# Designing a minibinder against a Streptomyces I36 peptidase inhibitor

The target is a peptidase inhibitor family I36 protein from Streptomyces.

Target sequence: MKLKSKIAGTLLAAGLAVSALPLTASPAQAASKHVGQNGNESRCYSTGYYVCFYYSTWNSAYWGGWNDNANLGDNYYRAGTGSGAGQVVRNNARKIQCDSWAAYCRSYYSPNYSGNYDWLYGGQRGELYYTWNNNASVYIGV

Starting binder: NVELAFEYAEKAVGSKTLSDFHFHLKKAIASLRAAKRAGELDAKLVKKDIKRILKLHKKIAKSGEYTEEHAKEAGKLFEKIKKEIQ

Backbone model:
């Protein structure tokens, strides 16, 4: 049953099936996912960046930063660092490293630290999920 | 944990290379965070002190080297933090 007027009234309309009940229709709440596993990517780690994004694989081009970034659209993958070099970082990353300089990092779907986000502790790295090729801003917790 | 943080801070200040400075400074920060988790230090104080350490680290990391002037700045910062924590 998908009538608006019935969504609150019948706790059980039967056979509710698996129909994808999209609580994504709750726009006041952002979803989040922990994507980190312990480990360092050596280039990010050795440079001293607090957060790094990677175009695709751990050996692909990367970009690193020391600060929160409200709009990754003015940031480009470092020249000479692999596949994806020179491309924009915004909405164009598959993996993230959060270095132990930070307590945690968050990759956000929208600019200005808004929308769904992926997060990880400092000292972790991982594959983005909500922000896989949809990373618009990044926050660094201390 | 507090004592360990200052042991690592002293090693960081006395480092000869940027790599050694980074290595020991990360351990000092980790020890301060551990002190907070163990209840040895106030959470707001630790956050404030880590922000000050990271501000200095950013300056040094952007320069690409660890100089005697950087070591003096780091030493002064940790002396100040030590007095505040007592």
């Amino acid at each position: 049953m998908k009538l608006k007027s019935k969504i609150a009234g019948t706790l059980l309309a039967a056979g509710l099936a698996v129909s994808a009940l999209p609580l994504t229709a709750s726009p006041a709440q952002a979803a989040s996912k922990h994507v980190g596993q312990n480990g360092n990517e050596s280039r990010c780690y050795s440079t001293g960046y607090y957060v790094c994004f990677y175009y695709s694989t751990w050996n692909s081009a990367y970009w690193g930063g020391w600060n929160d970034n409200a709009n990754l659209g003015d940031n480009y993958y470092r020249a000479g660092t692999g596949s994806g070099a020179g491309q924009v970082v915004r909405n164009n990353a598959r993996k993230i490293q959060c270095d132990s300089w930070a307590a945690y990092c968050r990759s956000y779907y929208s600019p200005n630290y808004s929308g769904n986000y992926d997060w990880l502790y400092g000292g972790q790295r991982g594959e983005l999920y909500y922000t896989w090729n949809n990373n618009a801003s990044v926050y660094i917790g201390v | 944990n507090v004592e360990l943080a200052f042991e690592y801070a002293e090693k960081a200040v006395g480092s000869k290379t940027l790599s050694d400075f980074h290595f020991h400074l990360k351990k000092a920060i980790a020890s301060l965070r551990a002190a907070k988790r163990a209840g040895e230090l106030d959470a707001k104080l630790v956050k404030k002190d880590i922000k000050r350490i990271l501000k200095l680290h950013k300056k040094i990391a952007k320069s690409g080297e660890y100089t005697e002037e950087h070591a003096k700045e780091a030493g002064k910062l940790f002396e100040k933090i030590k007095k505040e924590i007592q």

Nothing here was measured in a lab: the structures and all effects on binding are a model's predictions.

## The end of helix 3 and the side of helix 2

Q: Binder K62, on helix 3, rests against W66 in a target loop. What does K62→Q do?

A: The change is predicted to destabilize the complex severely. Glutamine still touches W66, so contact alone seems insufficient. Lysine's longer chain and positive charge may suit the electron-rich tryptophan ring better. The starting design remains the parent, the best design so far and the base for the next change.

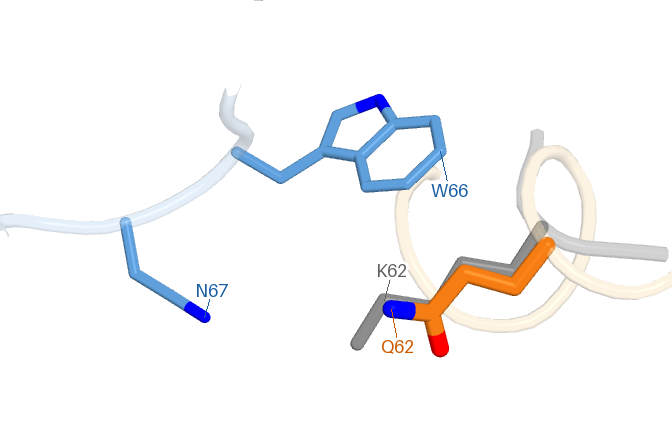
K62→Q beside target W66 and N67, with the old side chain in gray, the new one in orange and target residues in blue. Dashes in these pictures mark polar contacts in a single prediction; the description keeps to bonds found in a majority of the models.

Q: On helix 2, binder R33 hydrogen-bonds to the backbone of target S100 and W101 and lies against A103. How does R33→L fare?

A: Leucine is predicted to destabilize the complex greatly, and the design has no reliable bound pose. The likely reason is that a short hydrocarbon side chain offers no hydrogen bonds to this loop's backbone.

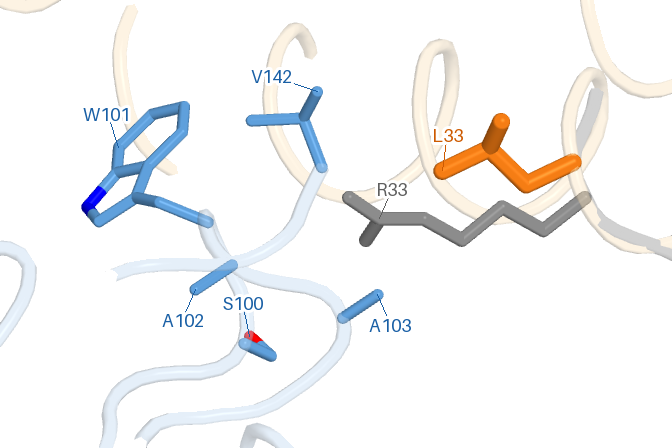
R33→L overlaid on the parent's pose, with target S100, W101 and A103.

## Around the edge of the interface

Q: Binder D49, on helix 3, makes no lasting contact with the target. What happens with D49→Q?

A: This change is predicted to stabilize the complex, and the design becomes the parent. Q49 has no steady contact either, so the interface doesn't explain the gain. Glutamine generally favors helices more than aspartate does, which may help the binder hold its shape.

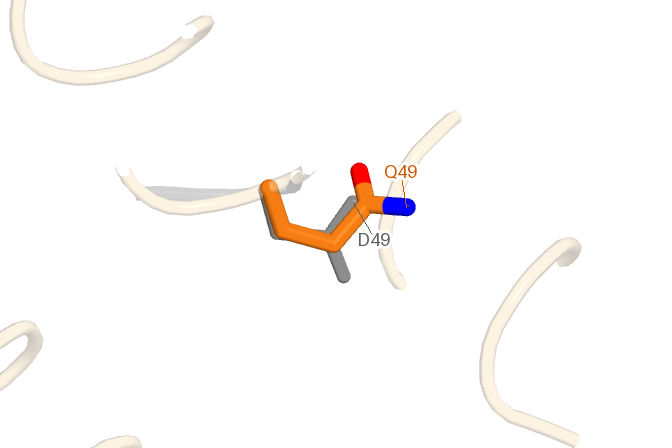
D49→Q, with no target residue near enough to draw.

Q: Binder D20, on helix 2, also lacks a steady partner on the target. What about D20→E?

A: The model predicts that glutamate stabilizes the complex, so it joins Q49 in the parent. E20 keeps the negative charge and forms no consistent target contact. Any explanation is indirect, but glutamate too is a better helix former than aspartate.

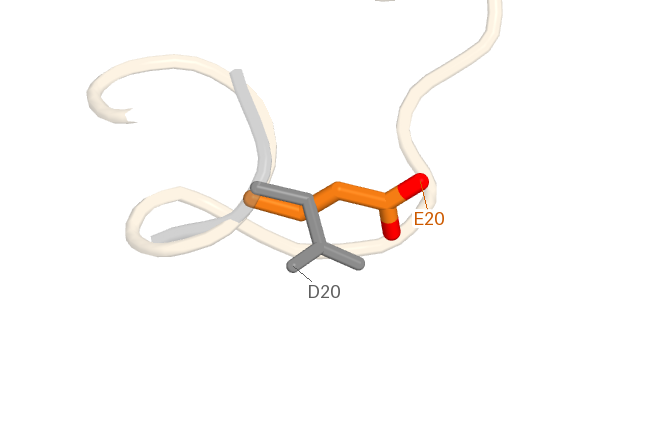
D20→E, with no target residue within drawing range.

## Helix 2 at target W101

Q: Binder H22 leans on the target's loop residue W101. What is the effect of H22→Q?

A: It is predicted to stabilize the complex and is carried forward, giving a parent with Q49, E20 and Q22. Glutamine touches W101 just as histidine does, leaving the cause unclear. A flexible polar side chain may settle against the tryptophan more easily than a rigid ring.

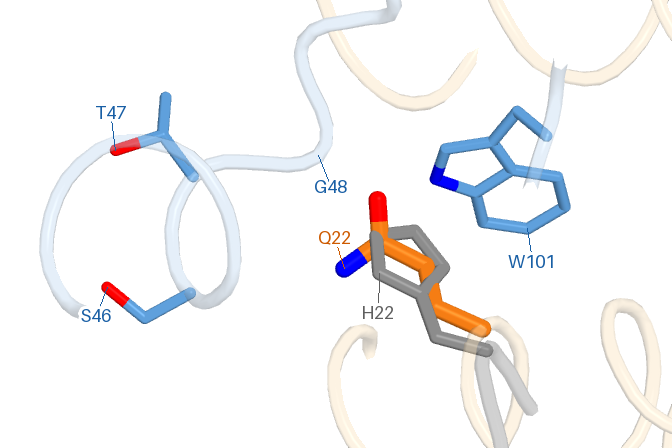
H22→Q with target S46, T47, G48 and W101.

Q: Binder K26 forms a salt bridge with target D99 and lies along W101. What follows from K26→A?

A: Alanine is predicted to destabilize the complex sharply, and the model cannot place the binder with confidence. Lysine probably does two jobs, pairing its charged tip with D99 while its carbon chain covers the ring. A methyl group is too short for either.

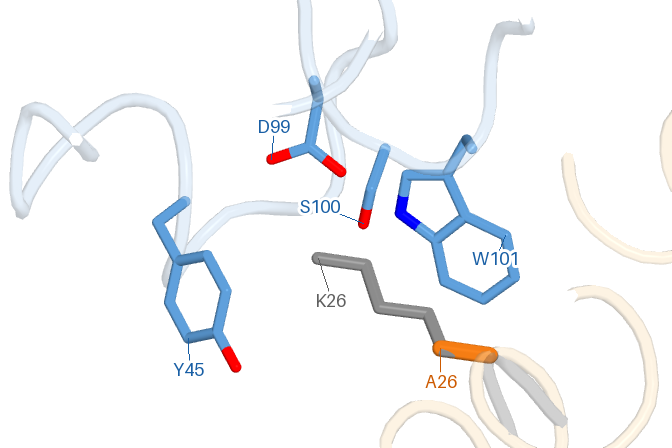
K26→A superposed on the parent's pose, with target Y45, D99 and W101.

## Small and charged side chains near W66 and D99

Q: Binder A61, on helix 3, sits against target W66. How does the complex respond to A61→Q?

A: The larger residue is predicted to destabilize it heavily, and no convincing pose emerges. Alanine presumably lets the helix come close to W66, leaving little room for a longer, polar side chain.

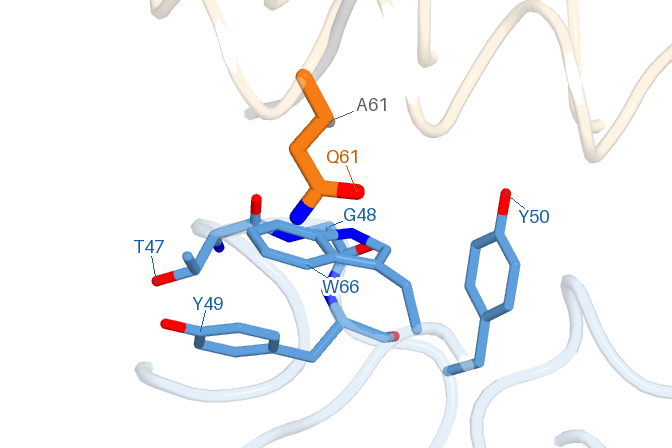
A61→Q placed on the parent's pose, with target G48, Y49, Y50 and W66.

Q: Back at binder K26, the partner of target D99 and W101, what does K26→E do?

A: Reversing the charge is predicted to destabilize the complex profoundly, with the binder's placement left uncertain. Glutamate would be expected to repel D99. Together with the alanine result, this suggests that the position needs both reach and a positive charge.

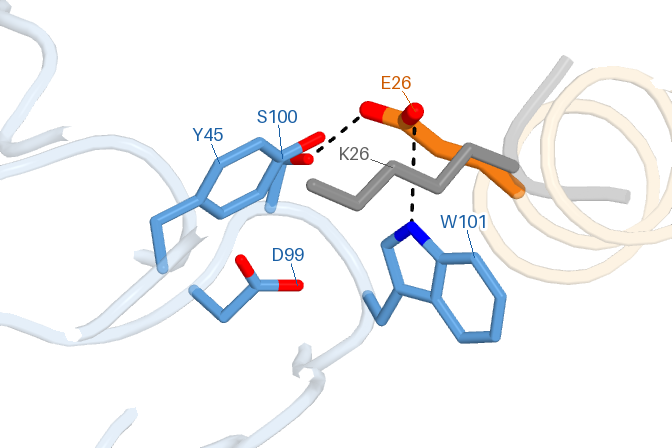
K26→E with target Y45, D99, S100 and W101.

Q: And if binder A61, next to target W66, takes an acidic side chain through A61→E?

A: A large destabilization of the complex is predicted, without a dependable pose. Glutamate and glutamine differ in charge but are similar in size and both polar, so crowding or the burial of a polar group is the likelier problem.

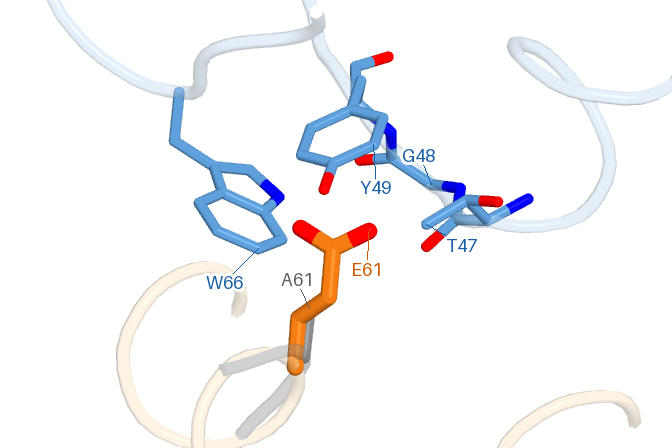
A61→E overlaid on the parent's pose, with target T47, G48, Y49 and W66.

## The residues surrounding W101

Q: Binder R33 reaches the backbone of target S100 and W101 and touches A103. What comes of R33→F?

A: Phenylalanine is predicted to destabilize the complex drastically, and the model finds no pose it trusts. It is bulkier than leucine but equally unable to donate the hydrogen bonds. This stretch of the target seems to need arginine's polar tip more than hydrophobic cover.

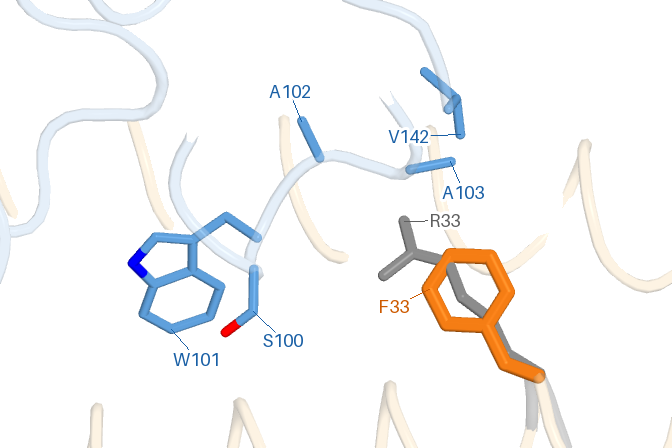
R33→F superposed on the parent's pose, with target S100, W101 and A103.

Q: Binder L25, on helix 2, nestles against target W101. What does L25→Q bring?

A: It is predicted to destabilize the complex by a wide margin, leaving no well-defined binding pose. Leucine probably supplies a nonpolar surface for the ring, which an amide replaces poorly. Glutamine is favored at position 22, so the positions around one tryptophan can have different needs.

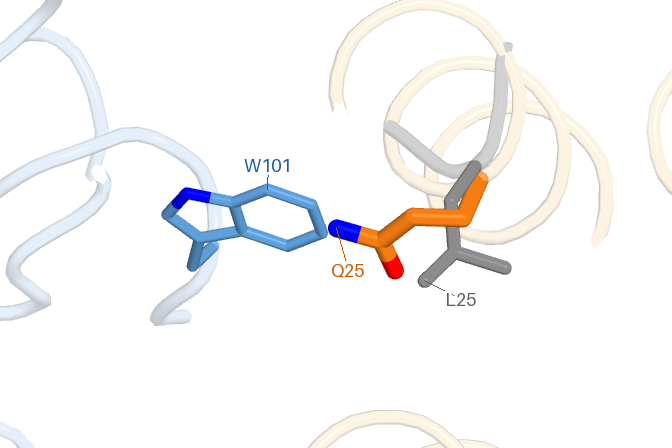
L25→Q placed on the parent's pose, beside target W101.

Q: From helix 3, binder H57 hydrogen-bonds to the target's strand residue Y50 and touches both Y50 and W101. How does H57→A turn out?

A: The model predicts that it greatly destabilizes the complex, and cannot settle on a pose. Histidine appears to link two of the target's aromatic residues. Alanine removes the ring and the hydrogen bond at once, so their contributions can't be separated.

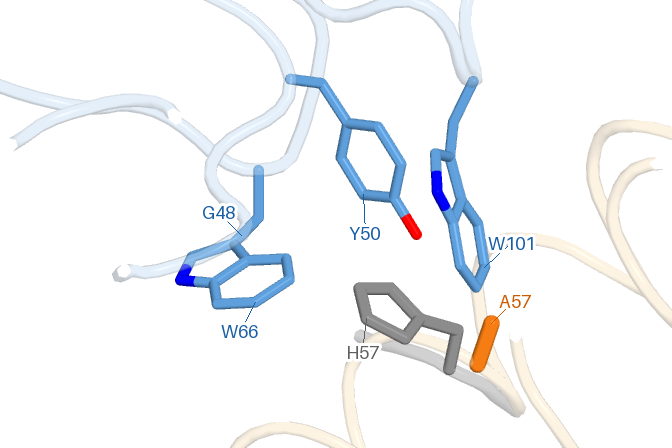
H57→A with target G48, Y50, W66 and W101.

## The lysines of helix 3

Q: Binder K51 touches V142, the target's C-terminal residue. What happens with K51→M?

A: The predicted stability of the complex is essentially unchanged, and the parent keeps its lysine. Methionine also lies against V142. This contact probably relies on a long carbon chain, which both provide, and little on charge.

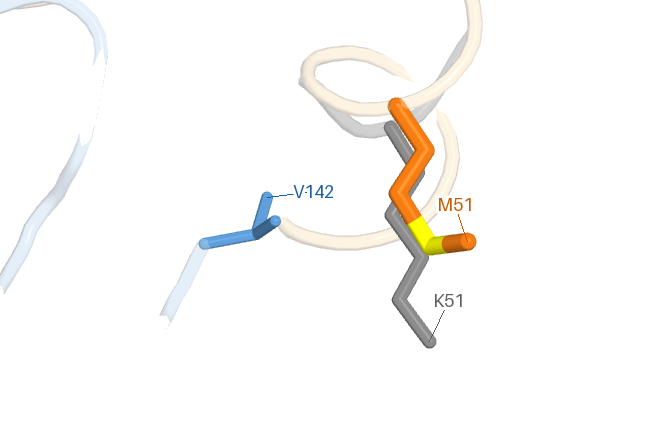
K51→M beside target V142.

Q: Binder K58 lies against target Y50 and W66 and hydrogen-bonds to N67. What does the same swap do here, as K58→M?

A: This one is predicted to destabilize the complex strongly. M58 only grazes Y50, and the contacts with W66 and N67 disappear. Binder K47 gains a contact with target V142, which doesn't make up the loss. Lysine's amino group may anchor the side chain at N67, holding it against both rings.

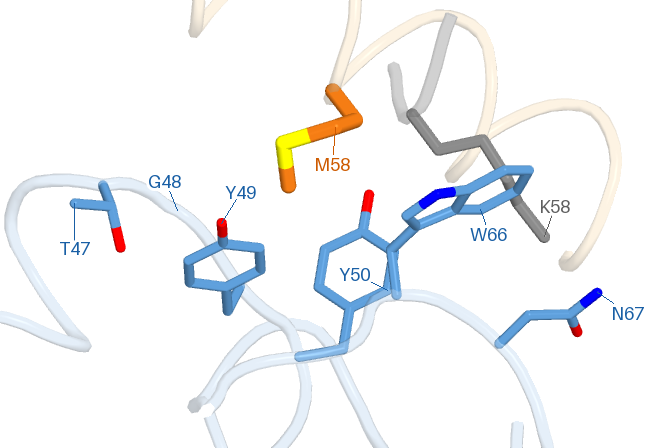
K58→M with target Y50, W66 and N67.

Q: Returning to binder K62 and its contact with target W66, how does K62→L do?

A: Leucine is predicted to destabilize the complex, though not on the drastic scale seen with glutamine in the earlier parent. L62 still touches W66, and binder K47 again picks up target V142. Both replacements keep the contact but lose the charge, consistent with an attraction between lysine and the ring. Leucine's nonpolar surface may compensate in part.

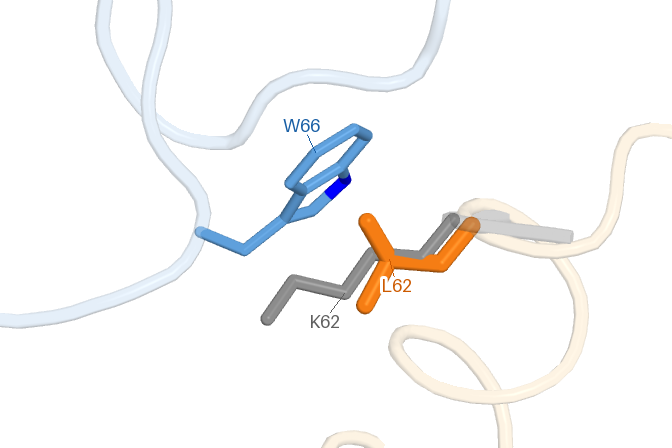
K62→L beside target W66.

## The aliphatic side chains of helix 2

Q: Binder L25 sits on target W101. What is the result of L25→R?

A: Arginine is predicted to destabilize the complex severely, and no credible pose is found. Although arginine can stack on tryptophan, here it is disfavored just as glutamine is. Both results point to a snug site that prefers a nonpolar side chain.

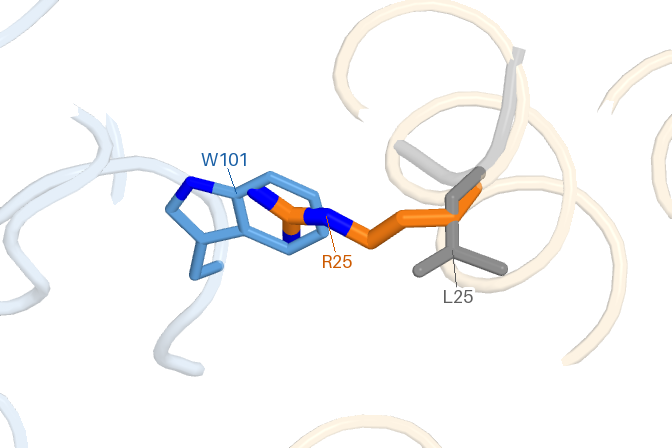
L25→R overlaid on the parent's pose, beside target W101.

Q: One turn along the helix, binder I29 also presses on target W101. What does I29→A do?

A: Shortening it is predicted to destabilize the complex greatly. A29 makes no steady target contact, and binder K58 loses its contact with target Y50. Isoleucine's bulk probably helps seat W101, and removing it may shift the binder enough to affect helix 3.

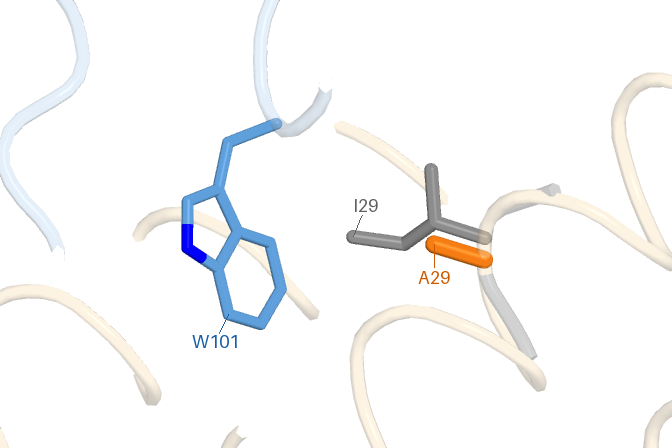
I29→A beside target W101.

## What this target wants from a binder

The best design combines D49→Q, D20→E and H22→Q, and together they are predicted to stabilize the complex greatly relative to the start. Its interface is modelled with confidence.

Final binder: NVELAFEYAEKAVGSKTLSEFQFHLKKAIASLRAAKRAGELDAKLVKKQIKRILKLHKKIAKSGEYTEEHAKEAGKLFEKIKKEIQ

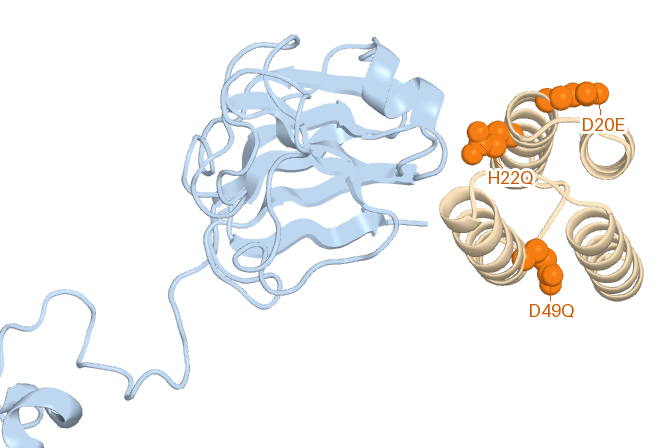
The whole final complex, with the target in pale blue, the binder in pale orange and the changed side chains as orange spheres.

The predictions favor a binder that surrounds target W101 from two helices. That means substantial nonpolar side chains at binder L25 and I29, glutamine over histidine at 22, and H57 reaching both W101 and target Y50. Binder L54 touches target Y50, W101 and V142, but was never varied.

Around that center, the model prefers long, positively charged binder residues: K26 for target D99, R33 for the backbone of S100 and W101, K58 for Y50, W66 and N67, and K62 for W66. Binder position 61 does best as a small alanine against W66, while 51 accepts lysine or methionine beside V142. Away from the contacts, helix-friendly replacements for aspartate are favored at 20 and 49.

The predictions argue against polar residues at binder positions 25 and 61, alanine at 26, 29 or 57, an acid facing target D99, and neutral replacements for R33, K58 or K62.